Engineer: A phenylalanine sits one residue from the end of the target's chain, exposed to the binder. The target is the UPF0102 protein C807_01119 from Bacillota, possibly one domain of it, and the binder is an 88-residue miniprotein.

Target: MNKRALGKKYEEKACQYLESQGMKIVEKNFRCRQGEIDLIGFHGEYLAFVEVKYRAENAGHAAEAVTETKQRKICRTADYYRYRHGIGENRAIRYDVVAIQGEEEKPHIVWYQNAFAHIFR

Starting binder: MERIVKYAMRQALEPVDPKKVKKLVKIYKELEKILKKGKKDLEKTIKKMIKFLKKKGVSKKLAYQLLMQLYQQEVGKPFLVNRVFPQQ

Predicted starting complex, target first:
Amino acid sequence: MNKRALGKKYEEKACQYLESQGMKIVEKNFRCRQGEIDLIGFHGEYLAFVEVKYRAENAGHAAEAVTETKQRKICRTADYYRYRHGIGENRAIRYDVVAIQGEEEKPHIVWYQNAFAHIFR
Amino acid sequence: MERIVKYAMRQALEPVDPKKVKKLVKIYKELEKILKKGKKDLEKTIKKMIKFLKKKGVSKKLAYQLLMQLYQQEVGKPFLVNRVFPQQ
Repeated sequence: MNKRALGKKYEEKACQYLESQGMKIVEKNFRCRQGEIDLIGFHGEYLAFVEVKYRAENAGHAAEAVTETKQRKICRTADYYRYRHGIGENRAIRYDVVAIQGEEEKPHIVWYQNAFAHIFR
Repeated sequence: MERIVKYAMRQALEPVDPKKVKKLVKIYKELEKILKKGKKDLEKTIKKMIKFLKKKGVSKKLAYQLLMQLYQQEVGKPFLVNRVFPQQ
């Protein structure tokens, strides 16, 4: 299985996990000129923009931290998503990270709710 | 600064009341001063900022969101990510 197919597999695992935890997924692999967001869904009062991170075994420990560059791209993409779908500023939004590590059959999944704040330029 | 405060209030699921927004903007400016003076010892400085917010009657949830915004703004790293992992 190539890296692209493996990444898609882990995004599906994250989606299934988040749904099992009460998130209503409304968008997968949303892309625009500003960037991309792996998963978008509603969780309680929040519209959540989710970054899925996966690691090969013994990969570095920075997998739980999303770089500032990536955070900016996600925030810009989220702004475009809200504009496109008529979602105003009164909607509470959240930026989440789902970290997946380990064997295919028993992945270790951690959901970091509110992992970073919106970046205002 | 109002955008940042309003965002934090929405994240804390608190009503965005204009009078409260004005009060919180002043509080946020004071936090900014504290953080800039104390960048050499961030752990001690964060404790000071938590004390300041508690003294001002800011709820725990809102205080956390304000600190998260300011830390990310001034330090360039997510505050929550470093605090979510258990200390060992």

Analyst: That residue is F120, and the binder's first helix rests against it. Every structure and outcome here is a computational prediction, with no experimental measurement behind it.

Engineer: In the first trial, does R3L/I4G/Q72F leave the binder's affinity intact?

Analyst: No, predicted affinity drops sharply. In the starting binder, R3 and I4 lie against the target's F120, while Q72, in helix 4, hydrogen-bonds to the backbone of the target's A117. Glycine has no side chain to pack, and phenylalanine's cannot make that bond. The variant finds no reliable placement, and the blame can't be divided among the substitutions.

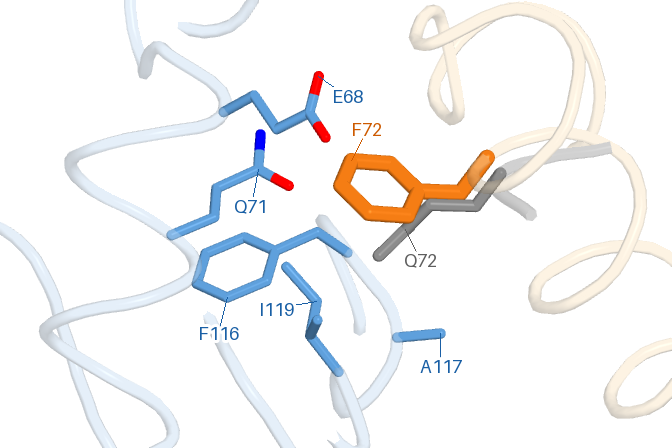
Q72F near the target's Q71, A117 and I119, with the old side chain gray, the new one orange and target residues blue. These views use one predicted model apiece and draw its polar contacts as dashes; the description keeps to bonds found in a majority of the models.

Engineer: Does R10N/L13V/F85N make it bind better?

Analyst: No, it is predicted to bind worse. R10, in helix 1, bonds to the backbone of the target's E89 and leans on N90, and L13, in the following loop, covers the target's E45 and Y46. F85 has no stable contact. The shorter replacements at 10 and 13 may fall short of their partners, but the modelled complex is too uncertain to tell.

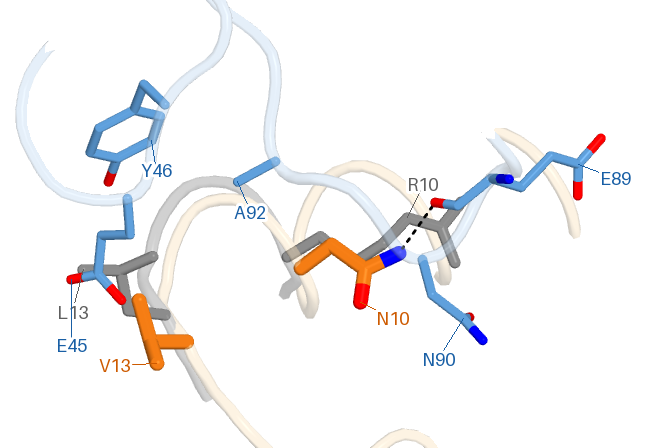
R10N/L13V with the target's E45, Y46, E89 and N90.

Engineer: If Q69M were built, would it beat the parent sequence?

Analyst: Most likely yes, by a large predicted margin, so it becomes the parent sequence. Q69, in helix 4, only grazes the target's A117, H118 and F120, and methionine only grazes A117. A flexible nonpolar chain may suit that edge, but the contacts don't explain the gain.

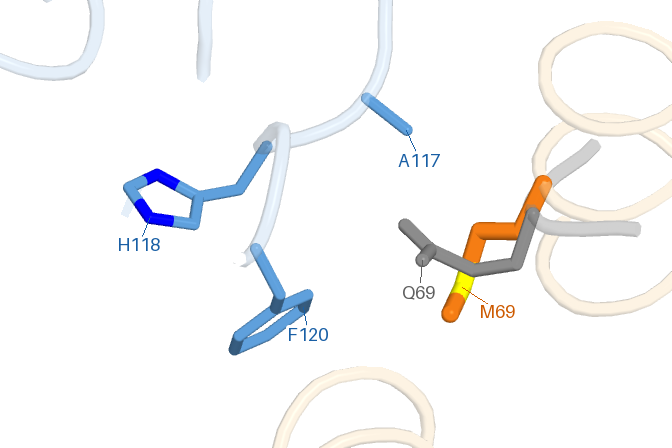
Q69M beside the target's A117, H118 and F120.

Engineer: Does M68W/R83T weaken the interaction?

Analyst: Yes, in the prediction it does. M68, in helix 4, fits against the target's N114, F116 and A117, whereas the rigid tryptophan meets A115 and F116. In helix 5, threonine gives up R83's salt bridge to the target's E64. Either change could be the cost.

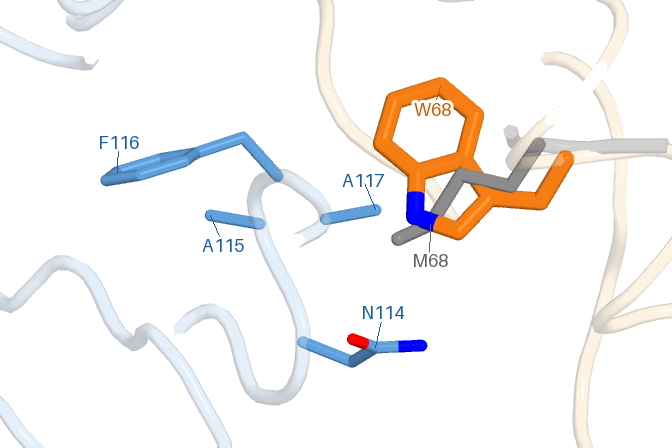
M68W against the target's N114, A115, F116 and A117.

Engineer: Does Y7L push affinity up or down?

Analyst: Down, and steeply, as computed. Y7, in helix 1, nestles among the target's I93, H118 and F120 and hydrogen-bonds to the H118 backbone. Leucine has neither the broad ring nor the hydroxyl, and no dependable binding arrangement emerges.

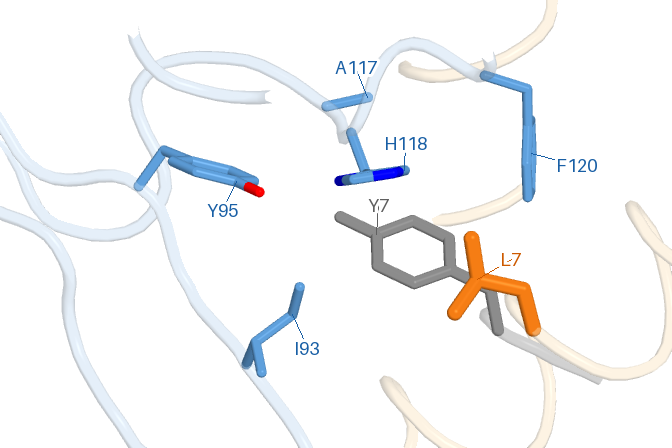
Y7L among the target's I93, H118 and F120.

Engineer: Does affinity survive M68T/F79W/L80S?

Analyst: No, predicted affinity falls. In helix 5, F79 just brushes the target's A115, and tryptophan spreads across H61, E64, Y112 and A115. But threonine loses the binder's M68 packing, and serine loses L80's contact with the target's A63. The larger ring apparently can't make up for those losses.

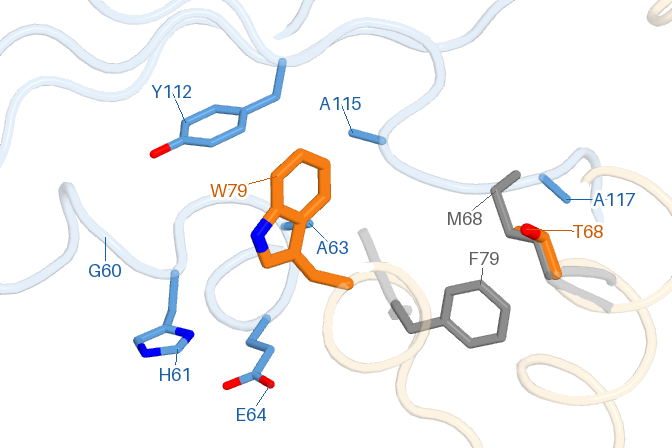
F79W/M68T with the target's H61, E64, Y112, A115 and A117.

Engineer: Is Q65E/L80A any better at binding?

Analyst: No, its modelled binding is worse. Glutamate keeps the hydrogen bond from Q65, in helix 4, to the target's N114, but alanine no longer reaches the target's A63. The binder's Q11 trades packing on the target's Y46 for a bond to the I93 backbone, and M69 settles against F120. Shortening L80 is a plausible cause, though so is the added charge.

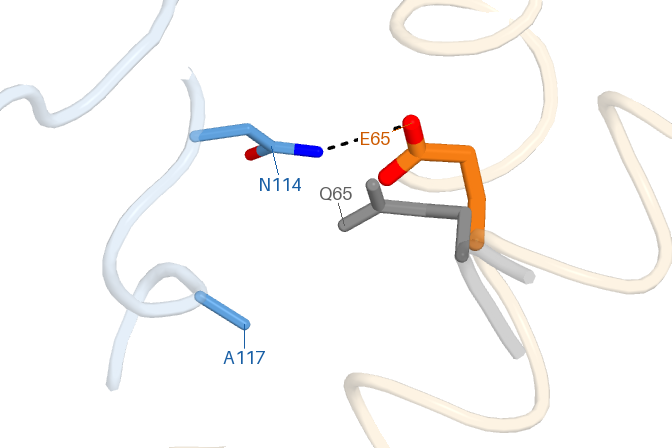
Q65E near the target's N114 and A117.

Engineer: Would an R10K variant outdo the parent sequence?

Analyst: Probably not; it is expected to fall short. Lysine keeps both the bond to the target's E89 backbone and the packing on E89 and N90, so the contacts offer no explanation. Arginine's broad, flat tip may simply fit that loop better.

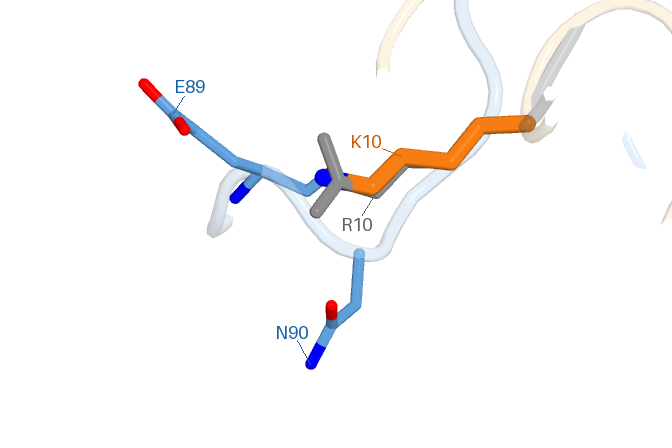
R10K at the target's E89 and N90.

Engineer: Does R10H/Q65N loosen the interaction?

Analyst: Yes, the predicted weakening is large. Histidine touches the target's N90 but loses E89, while asparagine preserves the bond to the target's N114. The binder's Q11 and M69 shift as they do with Q65E/L80A. Lost reach at position 10 is the likelier cause, though it isn't isolated.

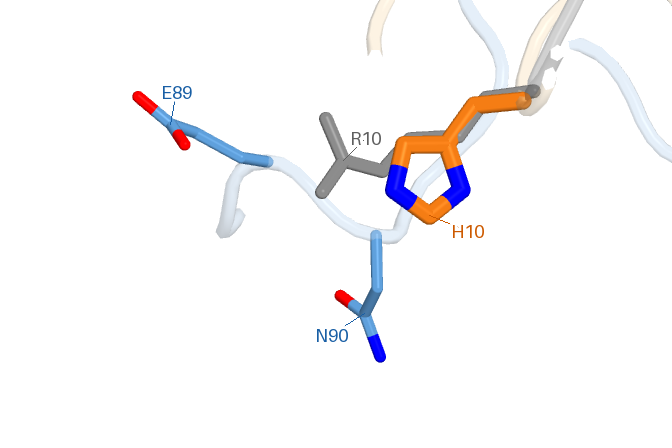
R10H beside the target's E89 and N90.

Engineer: Which way does Y64R/E74K move affinity?

Analyst: Up, by prediction, and both substitutions enter the parent sequence. Both lie in helix 4. Y64 only skims the target's N114, and E74 and the two new residues have no lasting contact. Elsewhere, the binder's M69 gains packing on the target's F120, Q72 on I119, and Q87 bonds to the Q113 backbone, while M68 leaves A117. The effect looks indirect, perhaps from helix 4 resettling or from added positive charge near a site with several glutamates.

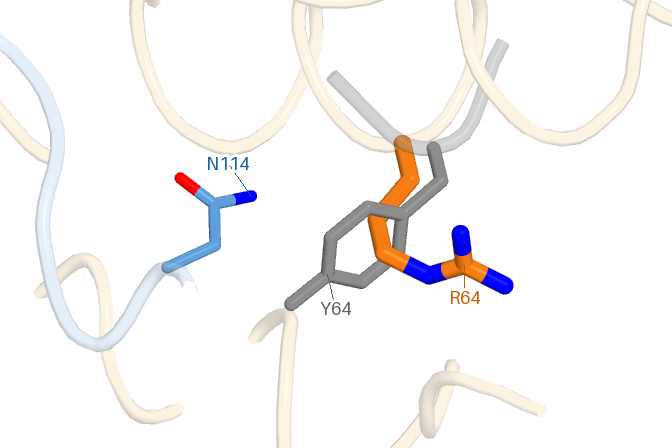
Y64R near the target's N114.

Engineer: On this parent sequence, does Y7L leave affinity intact?

Analyst: No, computed affinity drops. This time leucine is placed against the target's I93, H118 and F120, but the bond to the H118 backbone is gone. That suggests nonpolar packing supplies only part of what tyrosine offers.

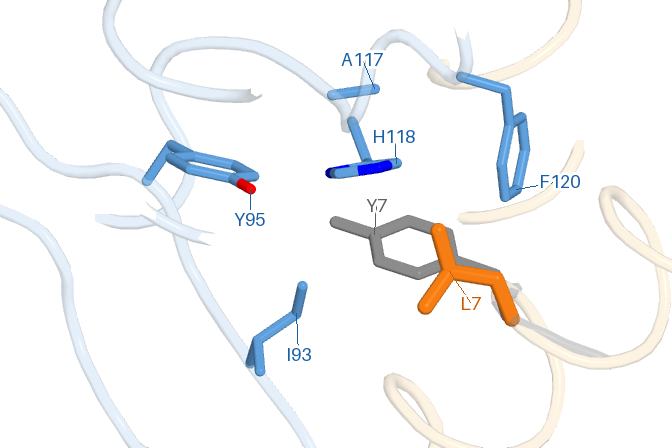
Y7L with the target's I93, H118 and F120.

Engineer: Does R10K/P78H/F79R improve binding?

Analyst: No, predicted binding stays about the same, and the parent sequence stands. Lysine holds the target's E89 but lets go of N90. Histidine keeps P78's packing on the target's F116 and adds a bond to the A115 backbone, and arginine at 79 touches the target's A65 instead of E64. The binder's M68 regains A117, but its R83 salt bridge and the packing of M69 on F120 and Q72 on I119 disappear. Gains and losses may cancel.

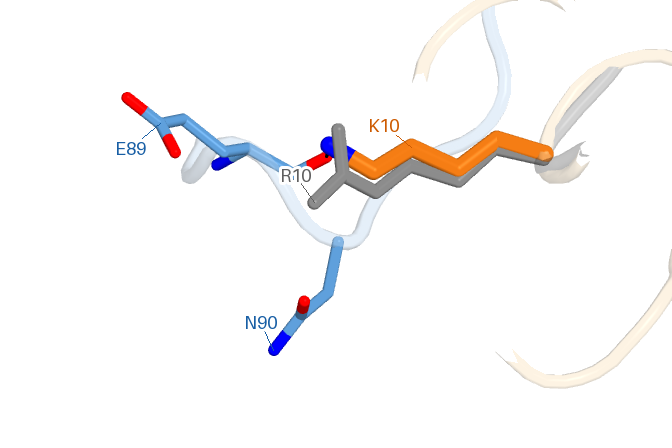
R10K next to the target's E89 and N90.

Engineer: Supposing F79H were made, would it beat the parent sequence?

Analyst: Probably not; they are predicted to be even, so F79 stays. Both rings rest on the target's E64, which suggests that this contact tolerates a more polar ring.

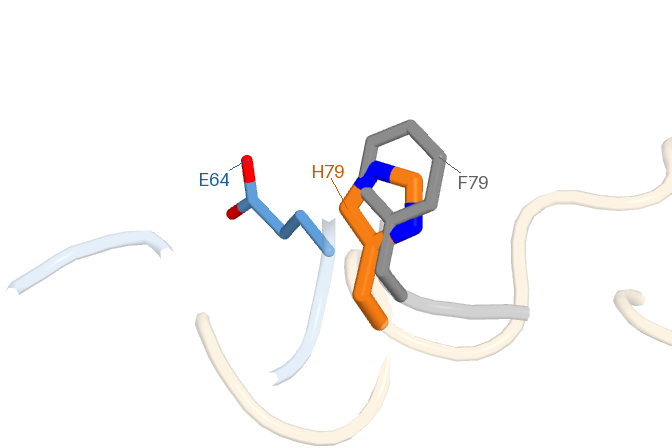
F79H against the target's E64.

Engineer: Does R3Y/R10L/L13I weaken the interaction?

Analyst: Yes, severely in the model, which cannot place the variant with confidence. In the parent sequence, R3 forms a salt bridge with the target's E89 besides touching F120, and R10 bonds to the E89 backbone. Removing both positive charges beside that glutamate is a likely cause, though isoleucine may also disturb L13's fit on the target's E45 and Y46.

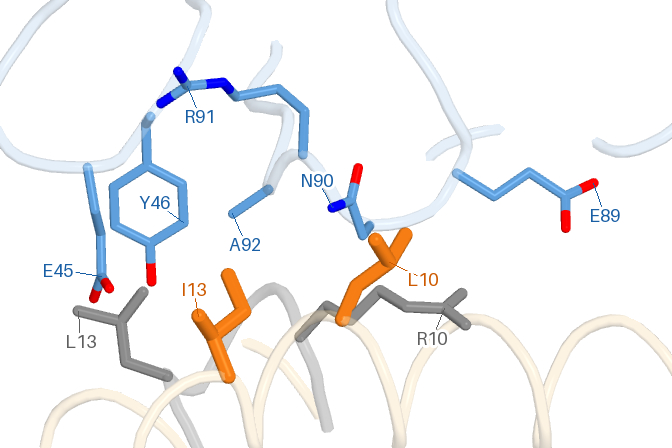
R10L/L13I with the target's E45, Y46, E89 and N90.

Engineer: What is your view of L13F/K61R/M69I, up or down?

Analyst: Far down, the prediction says. Phenylalanine retains the target's E45 and Y46 and adds A92. However, arginine loses the hydrogen bond from K61, in helix 4, to the target's Y46, and isoleucine leaves F120 and merely brushes A117. The binder's R10 also comes off the target's N90, and Q65 loses its bond to N114. The damage is too widespread to assign to one substitution.

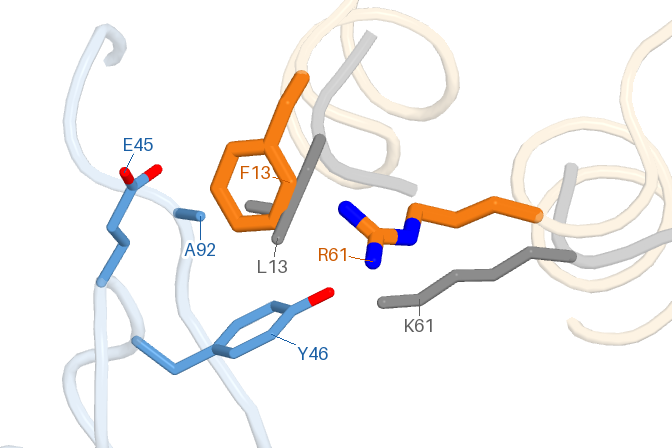
L13F/K61R around the target's E45, Y46 and A92.

Engineer: Does Q11N/Q65H/M69Q leave affinity intact?

Analyst: Predicted affinity actually increases, making this the parent sequence. N11, in helix 1, keeps Q11's backbone bond to the target's Y46, gives up the Y46 packing and a bond to N114, and bonds to the I93 backbone. H65 loses its own position's bond to N114, lying only lightly against it and Y46. The restored Q69 exchanges the target's F120 for packing on A117 and a bond to the H118 backbone, and R10 gains a bond to N90. These new bonds may account for the gain, but no substitution can claim it alone. Glutamine sits differently than at the start, so the best residue at 69 seems to depend on its neighbors.

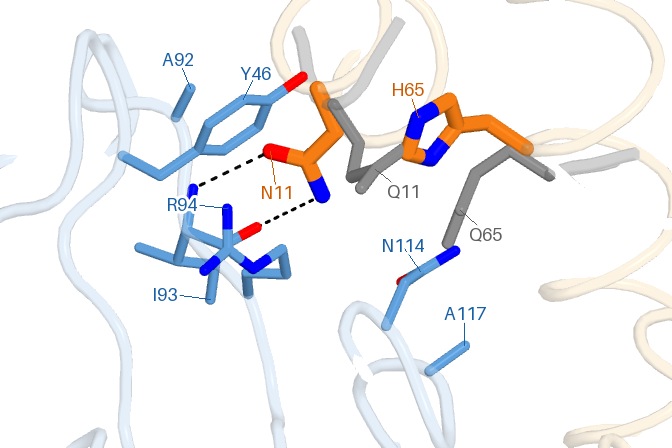
Q11N/Q65H near the target's Y46, I93 and N114.

Engineer: Does Q72N make it bind better?

Analyst: No, it is predicted to bind much worse. Asparagine keeps the packing and backbone bond at the target's A117, but loses the bond to Q71 and the contact with I119. The binder's Q69 and R10 also lose their bonds to the target's H118 and N90. The amide is the same and only one methylene is missing, so reach appears to matter.

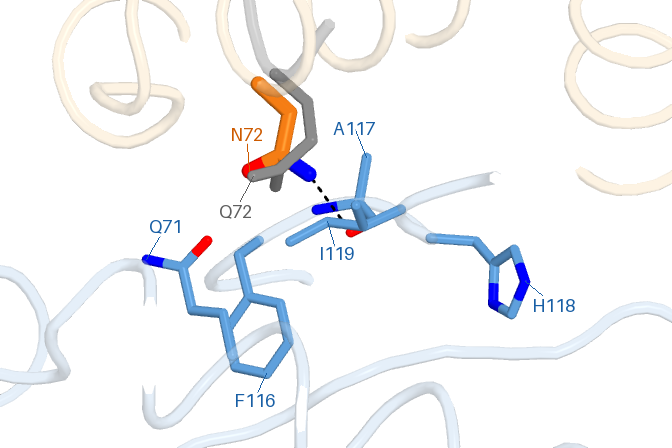
Q72N among the target's Q71, A117 and I119.

Engineer: If L13F/Q72G were built, would it beat the parent sequence?

Analyst: Probably not; its predicted binding falls short. Phenylalanine again adds the target's A92, but glycine surrenders Q72's hydrogen bonds and hardly meets I119. The binder's Y7 switches its bond from the target's R82 to the H118 backbone, N11 gains packing on Y46 and A92, and R10 and K61 lose their bonds to N90 and Y46. Losing Q72 fits the decline, though L13F is never tested alone.

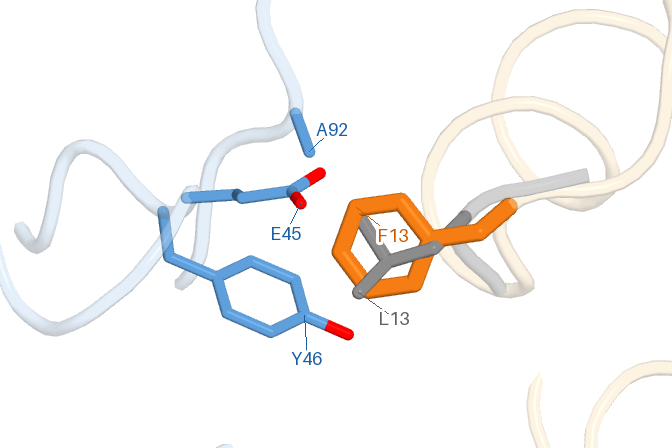
L13F over the target's E45, Y46 and A92.

Engineer: Which design is best overall?

Analyst: The one from the Q11N/Q65H/M69Q trial, which differs from the start by Q11N/Y64R/Q65H/E74K. It is predicted to bind far better than the start, with a confidently modelled interface.

Final binder: MERIVKYAMRNALEPVDPKKVKKLVKIYKELEKILKKGKKDLEKTIKKMIKFLKKKGVSKKLARHLLMQLYQQKVGKPFLVNRVFPQQ

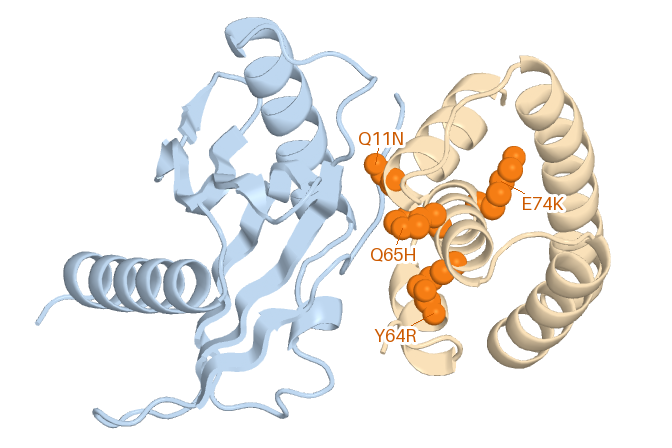
The final complex, with the target pale blue, the binder pale orange and the side chains that differ from the start as orange spheres.

Engineer: What does this target want from a binder?

Analyst: The predictions favor nonpolar packing on its C-terminal loop, combined with polar side chains that reach its exposed backbone. The clearest preferences, each from a lone substitution, are tyrosine at binder position 7 against the target's I93, H118 and F120, arginine at 10 on E89 and N90, and glutamine at 72 spanning Q71, A117 and I119.

With less direct evidence, they favor the binder's R3 and I4 over the target's F120, N11 by I93, L13 and K61 at Y46, flexible M68 on F116, and R83 paired with E64. Position 69 can take methionine or glutamine depending on context, 79 accepts phenylalanine or histidine, and positive charge at 64 and 74 is favored as a pair. They argue against shortening the side chains at 7, 10 or 72, or removing the arginines near the target's E89. Variants that shrink L80 also fare worse, and a bigger ring that touches more of the target is no guarantee of better predicted binding.